# Mutating a nanobody against an archaeal dihydroneopterin aldolase

The target is an archaeal dihydroneopterin aldolase. The site is a largely helical surface where hydrophobic residues (F82, A85, A89, A92, L112, P113) lie among acidic ones (D79, D81, D88, D105, E115). All structures and effects here come from computer prediction, and none has been confirmed by experiment.

Target sequence: MMSSTEKGESMLEDPLAVLLQRRGVTGVTTLALRDHVVEMELGILPEEQDRTQRIRFDVELHLIGAAAPAEDQIDQVLDYDFIIATIDAAAAGGRTNLLETVVADMLDTYMLPHEVEAASVTATKLDVYDGDAEVGCRMIRIRD

Starting nanobody: EVQLVESGGGLVQAGGSLRLSCVASGIISNANIMAWYRQPPGNERDWVATIPIDYKLYADSVKGRFTVSRDNAKNTLYLQMNSLEPEDTATYYCWDQWYRIWGQGTLVTVSS

The two are predicted to dock like this:
Amino acid sequence: MMSSTEKGESMLEDPLAVLLQRRGVTGVTTLALRDHVVEMELGILPEEQDRTQRIRFDVELHLIGAAAPAEDQIDQVLDYDFIIATIDAAAAGGRTNLLETVVADMLDTYMLPHEVEAASVTATKLDVYDGDAEVGCRMIRIRD
Amino acid sequence: EVQLVESGGGLVQAGGSLRLSCVASGIISNANIMAWYRQPPGNERDWVATIPIDYKLYADSVKGRFTVSRDNAKNTLYLQMNSLEPEDTATYYCWDQWYRIWGQGTLVTVSS
Repeated sequence: MMSSTEKGESMLEDPLAVLLQRRGVTGVTTLALRDHVVEMELGILPEEQDRTQRIRFDVELHLIGAAAPAEDQIDQVLDYDFIIATIDAAAAGGRTNLLETVVADMLDTYMLPHEVEAASVTATKLDVYDGDAEVGCRMIRIRD
Repeated sequence: EVQLVESGGGLVQAGGSLRLSCVASGIISNANIMAWYRQPPGNERDWVATIPIDYKLYADSVKGRFTVSRDNAKNTLYLQMNSLEPEDTATYYCWDQWYRIWGQGTLVTVSS
């Protein structure tokens, strides 16, 4: 098939954006942070005890309802600092047993502002398996 | 063990201000997401404000009127409430995400 097919396939690689379109949600702005690595105390395995490990976070927030402001900044406009502050809050907490708990708690926070129509958090353990493999958790929340 | 105690509620006329405090008793490690919720009479508990570290988030109904802040040296979360309206009448609760605990609440009544 032709070049337009390749462009269509690239558009379809964002499944959350596609789901929002199918639900009739328009005017979506996506804020994304990729490859943000923090050290966290996490896990129940013996080798994870009494140490931190590197966790990579990838976060997307899909926002609606933002109007173009007359000035550069509105105090209540969400920005990348929201994404980072929530990650840093998770990293600064005490030990958590499950990565899934961390991701679920982060999504609870990200979904508080009504502007966030959907959010995706992926958390990846980087220090498991001598660098040969990575394991992680991805959760998606969509506003009802 | 950690407990949260809210204070500063009371009766105030519409247009007035109040400052709520939430003091944690016991040891708080850097509890990094704390929040204010409120429960109007006969209604569900609604989110008001959240502060992951120093970033501040607000429900639409209070934006521009309320300010959340924290003083980690005092283990205290604050809610400054300005331009109060009768619809702000509720029991206000402090919540700590790390410990998953609620305070006992402080009643705010705004008269017209």

Numbering runs sequentially along each chain and follows no antibody scheme. The binder's CDR2 lies against target residues between D79 and A89, its CDR3 reaches target G93, G94, D105 and T109, and its framework meets target L112 through E115. Each candidate is built on the baseline, the best design so far, and compared with it.

## Candidate 1: W98N

Binder W98, in CDR3, rests against target G93 and G94. The W98N variant seems, in the prediction, to bind more strongly than the starting design, and it becomes the baseline.

N98 only grazes target G93. Binder S29 gains a hydrogen bond to the backbone of target A92, while binder I33 loses target T109 and binder L57 loses target P113. Removing the bulky indole may let the neighboring loops settle more comfortably.

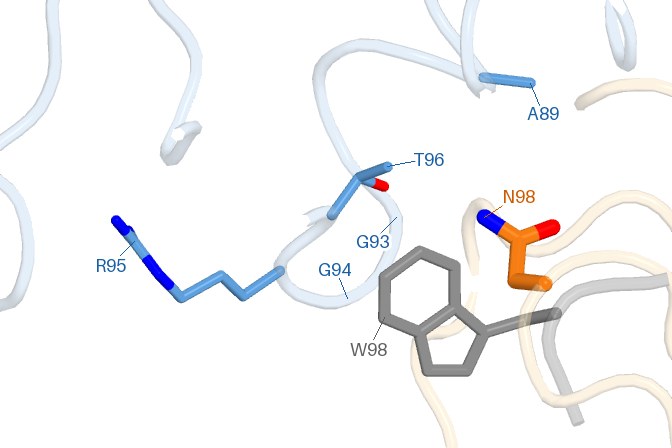
W98N near target G93 and G94, with the old side chain gray, the new one orange and target residues blue. Dashes in these pictures mark polar contacts in a single prediction; the description keeps to bonds found in a majority of the models.

## Candidate 2: L57T

Binder L57, in CDR2, packs against the ring of target F82. The computed call on L57T is much worse, so leucine stays.

The variant has no reliable docked pose. Threonine is shorter and more polar than leucine, and probably covers this hydrophobic patch poorly.

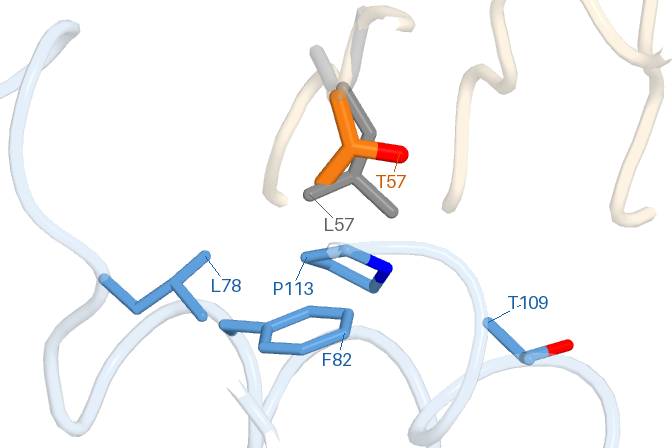
L57T overlaid on the baseline pose, beside target L78, F82, T109 and P113.

## Candidate 3: Q97E

Binder Q97, in CDR3, hydrogen-bonds to target T109 and the backbone of target D105. If Q97E is made, the binder is expected to bind far worse, and the mutation is dropped.

No dependable pose emerges. Glutamate keeps the shape of glutamine but cannot donate a hydrogen bond to a backbone carbonyl. It also brings negative charge toward target D105, and either effect could explain the loss.

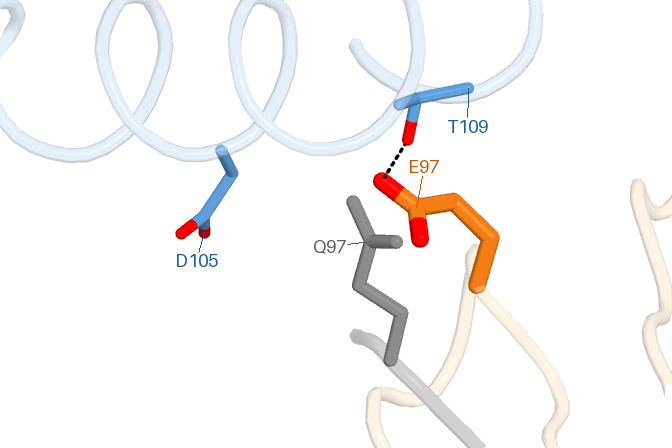
Q97E with target D105 and T109.

## Candidate 4: N98S and R100Y

In CDR3, binder N98 grazes target G93, and binder R100 forms a salt bridge with target D105. The N98S/R100Y form is predicted to perform far worse than the baseline and is set aside.

The model cannot place it with confidence. Tyrosine cannot supply the positive half of a salt bridge, which makes R100Y the likelier cause, though the pair does not isolate it.

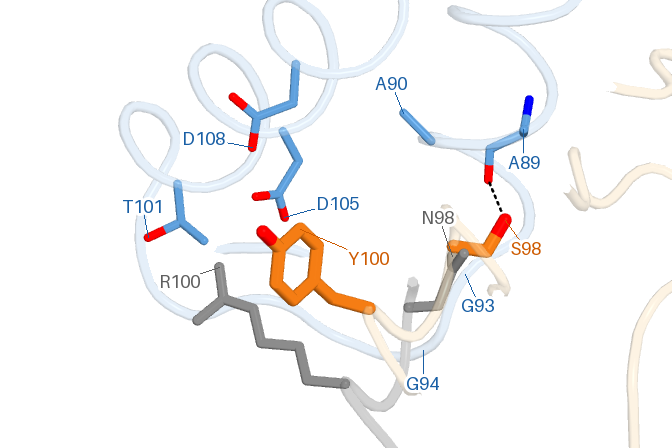
N98S and R100Y near target G93, G94, D105 and D108.

## Candidate 5: L57M and R100N

Binder L57 contacts target F82, and binder R100 pairs with target D105. Applied to the baseline, L57M with R100N strongly disfavors binding in the model, so neither is kept.

The docking is again uncertain. Asparagine removes the charge facing target D105, while methionine stays hydrophobic but is more flexible than leucine. Either or both could be responsible.

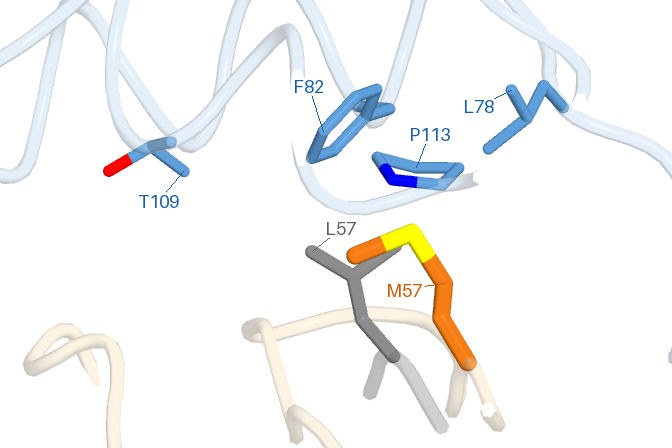
L57M beside target L78, F82, T109 and P113.

## Candidate 6: A31N

Binder A31, in CDR1, sits against target A92. By prediction, the A31N variant seems to bind less strongly than the baseline, which stays unchanged.

N31 still touches target A92. Binder Y55 and N98 gain hydrogen bonds to the backbones of target V77 and A89, respectively, and binder L57 regains target P113. These added contacts do not explain the decline.

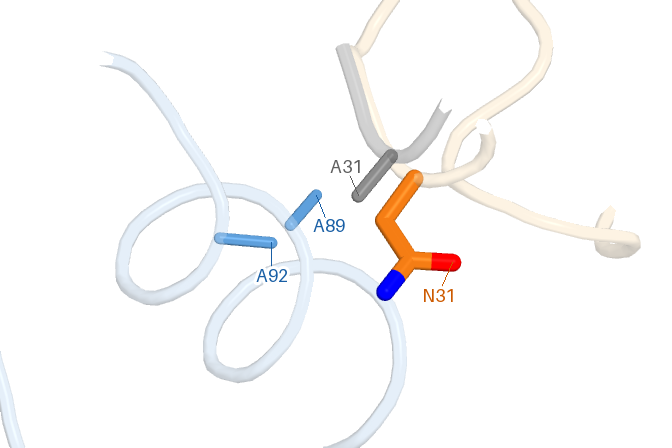
A31N with target A89 and A92.

## Candidate 7: L57I and R100K

The residues replaced are again binder L57, on target F82, and binder R100, opposite target D105. The computed call on L57I with R100K is better, and both mutations join W98N in the baseline.

I57 keeps target F82 and also reaches target L112 and P113, while K100 preserves the salt bridge. Isoleucine's different branching may fit the hydrophobic patch more fully, but the gain cannot be assigned to either mutation alone.

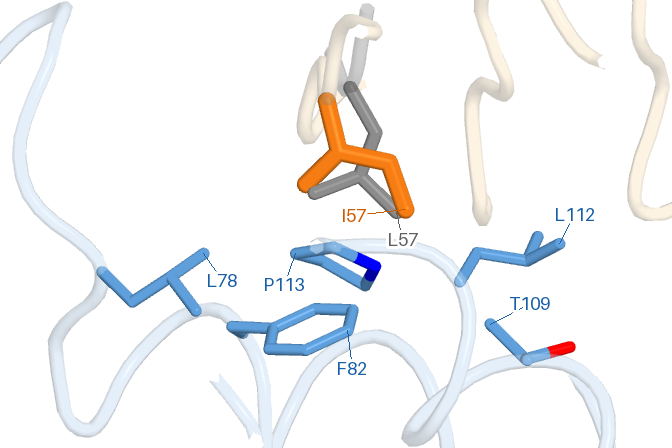
L57I among target F82, L112 and P113.

## Candidate 8: S29R and P52S

Binder S29, in CDR1, now only brushes target A92, and binder P52, in CDR2, packs against target A85. If S29R and P52S are made, the binder is expected to bind much worse, so both are discarded.

R29 skims target G93 and G94, and S52 holds no stable contact. Nearby, binder T50 loses target L112, binder I53 loses target A89, and binder Y55 loses its hydrogen bond to target D79. This loosening across CDR2 points toward the small serine, although the arginine may contribute.

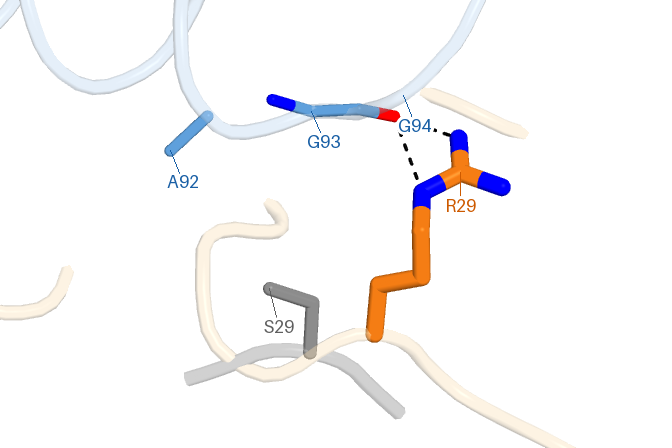
S29R near target A92, G93 and G94.

## Candidate 9: I53L

Binder I53, in CDR2, lies against target D88 and A89. The I53L form is predicted to perform on a par with the baseline and is not adopted.

L53 keeps these contacts and adds target A85. Binder P52 gains packing on target F82 and binder Q97 on target D105, but binder I57 loses target L112. The two isomers appear to suit this helix face about equally.

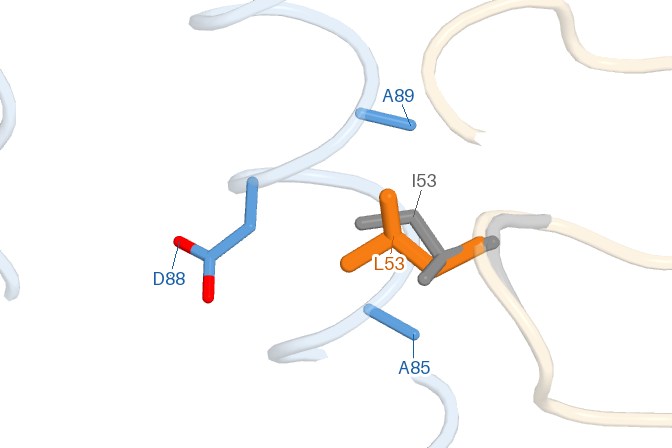
I53L with target A85, D88 and A89.

## Candidate 10: P52G

This mutation alone replaces binder P52, whose ring rests on target A85. Applied to the baseline, P52G strongly disfavors predicted binding, and proline stays.

G52 makes no lasting contact and the pose shifts. Binder A31 loses target A92, binder I53 loses target A89, and the hydrogen bond from binder Y55 to target D79 disappears. Glycine probably leaves a gap against the helix and makes CDR2 too flexible.

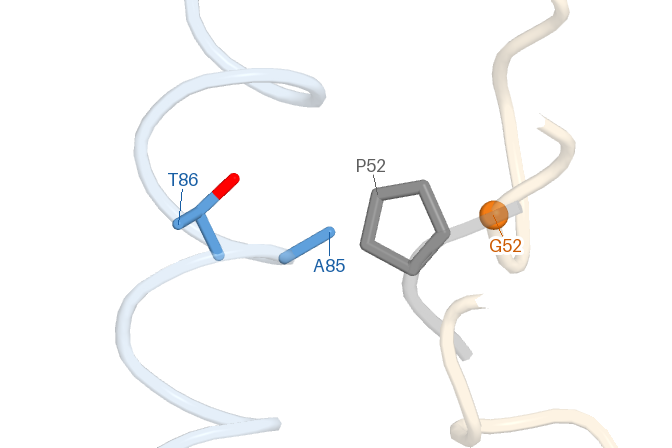
P52G beside target A85 and T86.

## Candidate 11: A31F

Binder A31 touches target A92 through its methyl group. The A31F variant seems to bind about as strongly as the baseline in the model, so alanine stays.

F31 also contacts only target A92. Binder P52 gains target F82, while binder Y55 loses a contact with target A85. There appears to be room for a ring here, but no pocket to reward it.

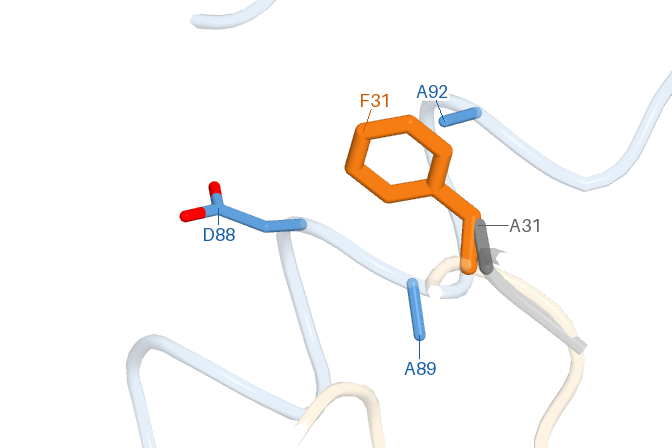
A31F near target D88, A89 and A92.

## Candidate 12: A31N and I53L

Binder A31 contacts target A92, and binder I53 contacts target D88 and A89. The computed call on A31N with I53L is no real difference, and the baseline stands.

N31 stays on target A92, and L53 again adds target A85. The earlier penalty for A31N does not show, perhaps because of L53 or because the baseline has since changed.

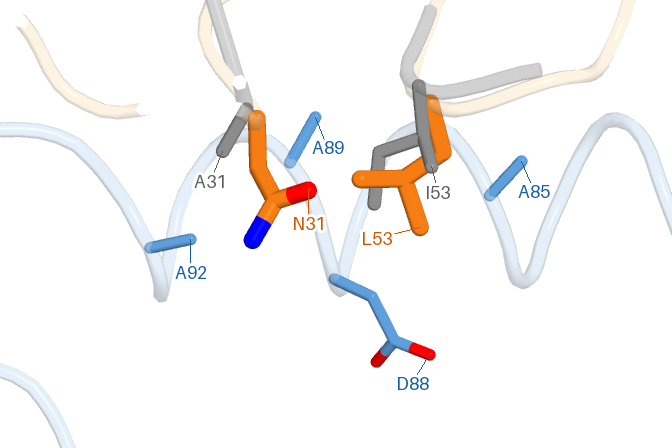
A31N and I53L along target A85, D88, A89 and A92.

## Candidate 13: P52Q

Glutamine replaces binder P52, which packs on target A85. If P52Q is made, the binder is expected to bind about equally well, and the mutation is not carried forward.

Q52 packs against target T86 and hydrogen-bonds to it. Binder T50 loses target L112, and binder Q97 loses its bond to the backbone of target D105. The gains and losses may cancel, and proline is evidently not essential to the modelled pose.

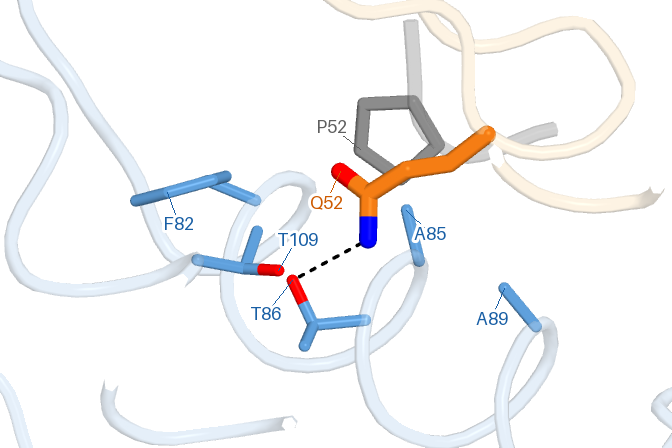
P52Q near target F82, A85, T86 and A89.

## Candidate 14: P52F and K100E

Binder P52 sits on target A85, and binder K100 forms the salt bridge with target D105. The P52F/K100E form is predicted to perform far worse than the baseline, and neither mutation is kept.

No trustworthy pose results. Glutamate would face a like charge at target D105, and phenylalanine may crowd the helix. Their effects cannot be separated.

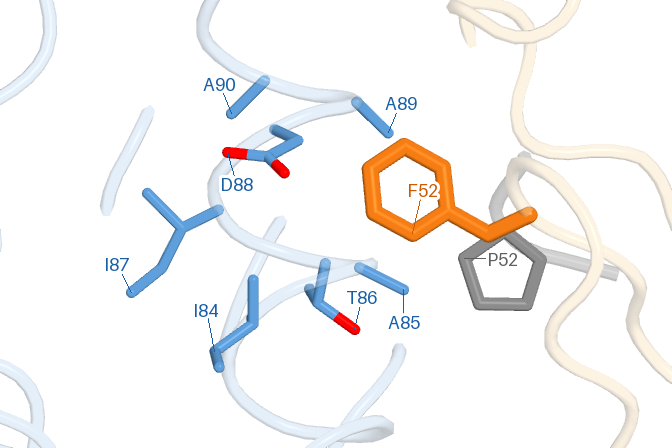
P52F overlaid on the baseline pose, beside target A85, T86 and A89.

## Candidate 15: P52V

Valine takes the place of binder P52, opposite target A85. Applied to the baseline, P52V favors binding in the prediction and is carried forward.

V52 packs on both target A85 and T86. Binder I53 gains target A85 as binder Y55 loses it. A compact, branched side chain likely fills the space that glycine leaves empty, without the displaced contacts seen with glutamine.

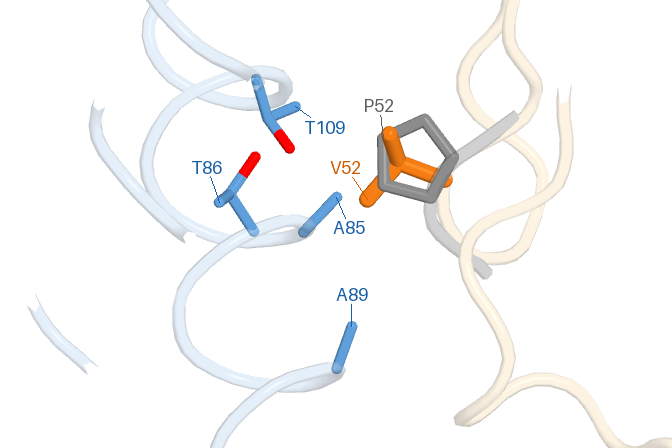
P52V with target A85, T86, A89 and T109.

## The resulting design

The best design carries P52V, L57I, W98N and R100K. It is predicted to bind far better than the starting nanobody, with a confidently modelled interface.

Final sequence: EVQLVESGGGLVQAGGSLRLSCVASGIISNANIMAWYRQPPGNERDWVATIVIDYKIYADSVKGRFTVSRDNAKNTLYLQMNSLEPEDTATYYCWDQNYKIWGQGTLVTVSS

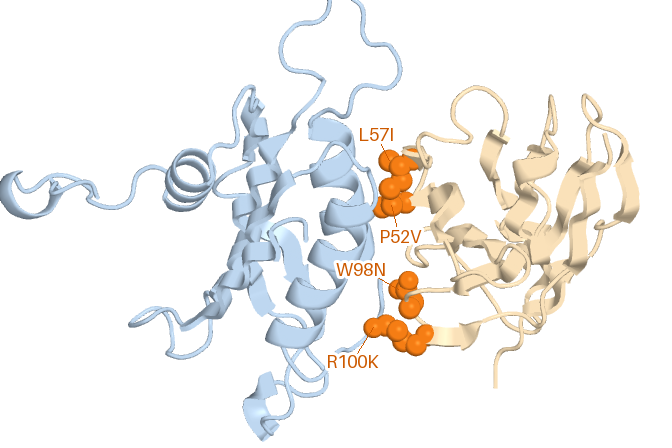
The whole final complex, with the target pale blue, the binder pale orange and the changed side chains as orange spheres.

## What this target wants from a binder

The predictions favor branched hydrophobic side chains in CDR2: valine at binder position 52 against target A85 and T86, isoleucine or leucine at 53 against target D88 and A89, and isoleucine at 57, tested only alongside K100, against target F82, L112 and P113. Binder I33, W47 and T50 extend this packing, binder Y55 hydrogen-bonds to target D79, and binder K63 pairs with target E115, though none of these is varied.

In CDR3, the predictions favor a neutral hydrogen-bonding glutamine at 97, facing target D105 and T109, and a positive charge at 100 for target D105. Asparagine is preferred to tryptophan at 98, while enlarging binder A31 brings no predicted gain.

The changes to avoid are glycine at 52, threonine at 57 and glutamate at 97. Serine or phenylalanine at 52 and loss of the positive charge at 100 also look unfavorable, though each is seen only together with another mutation.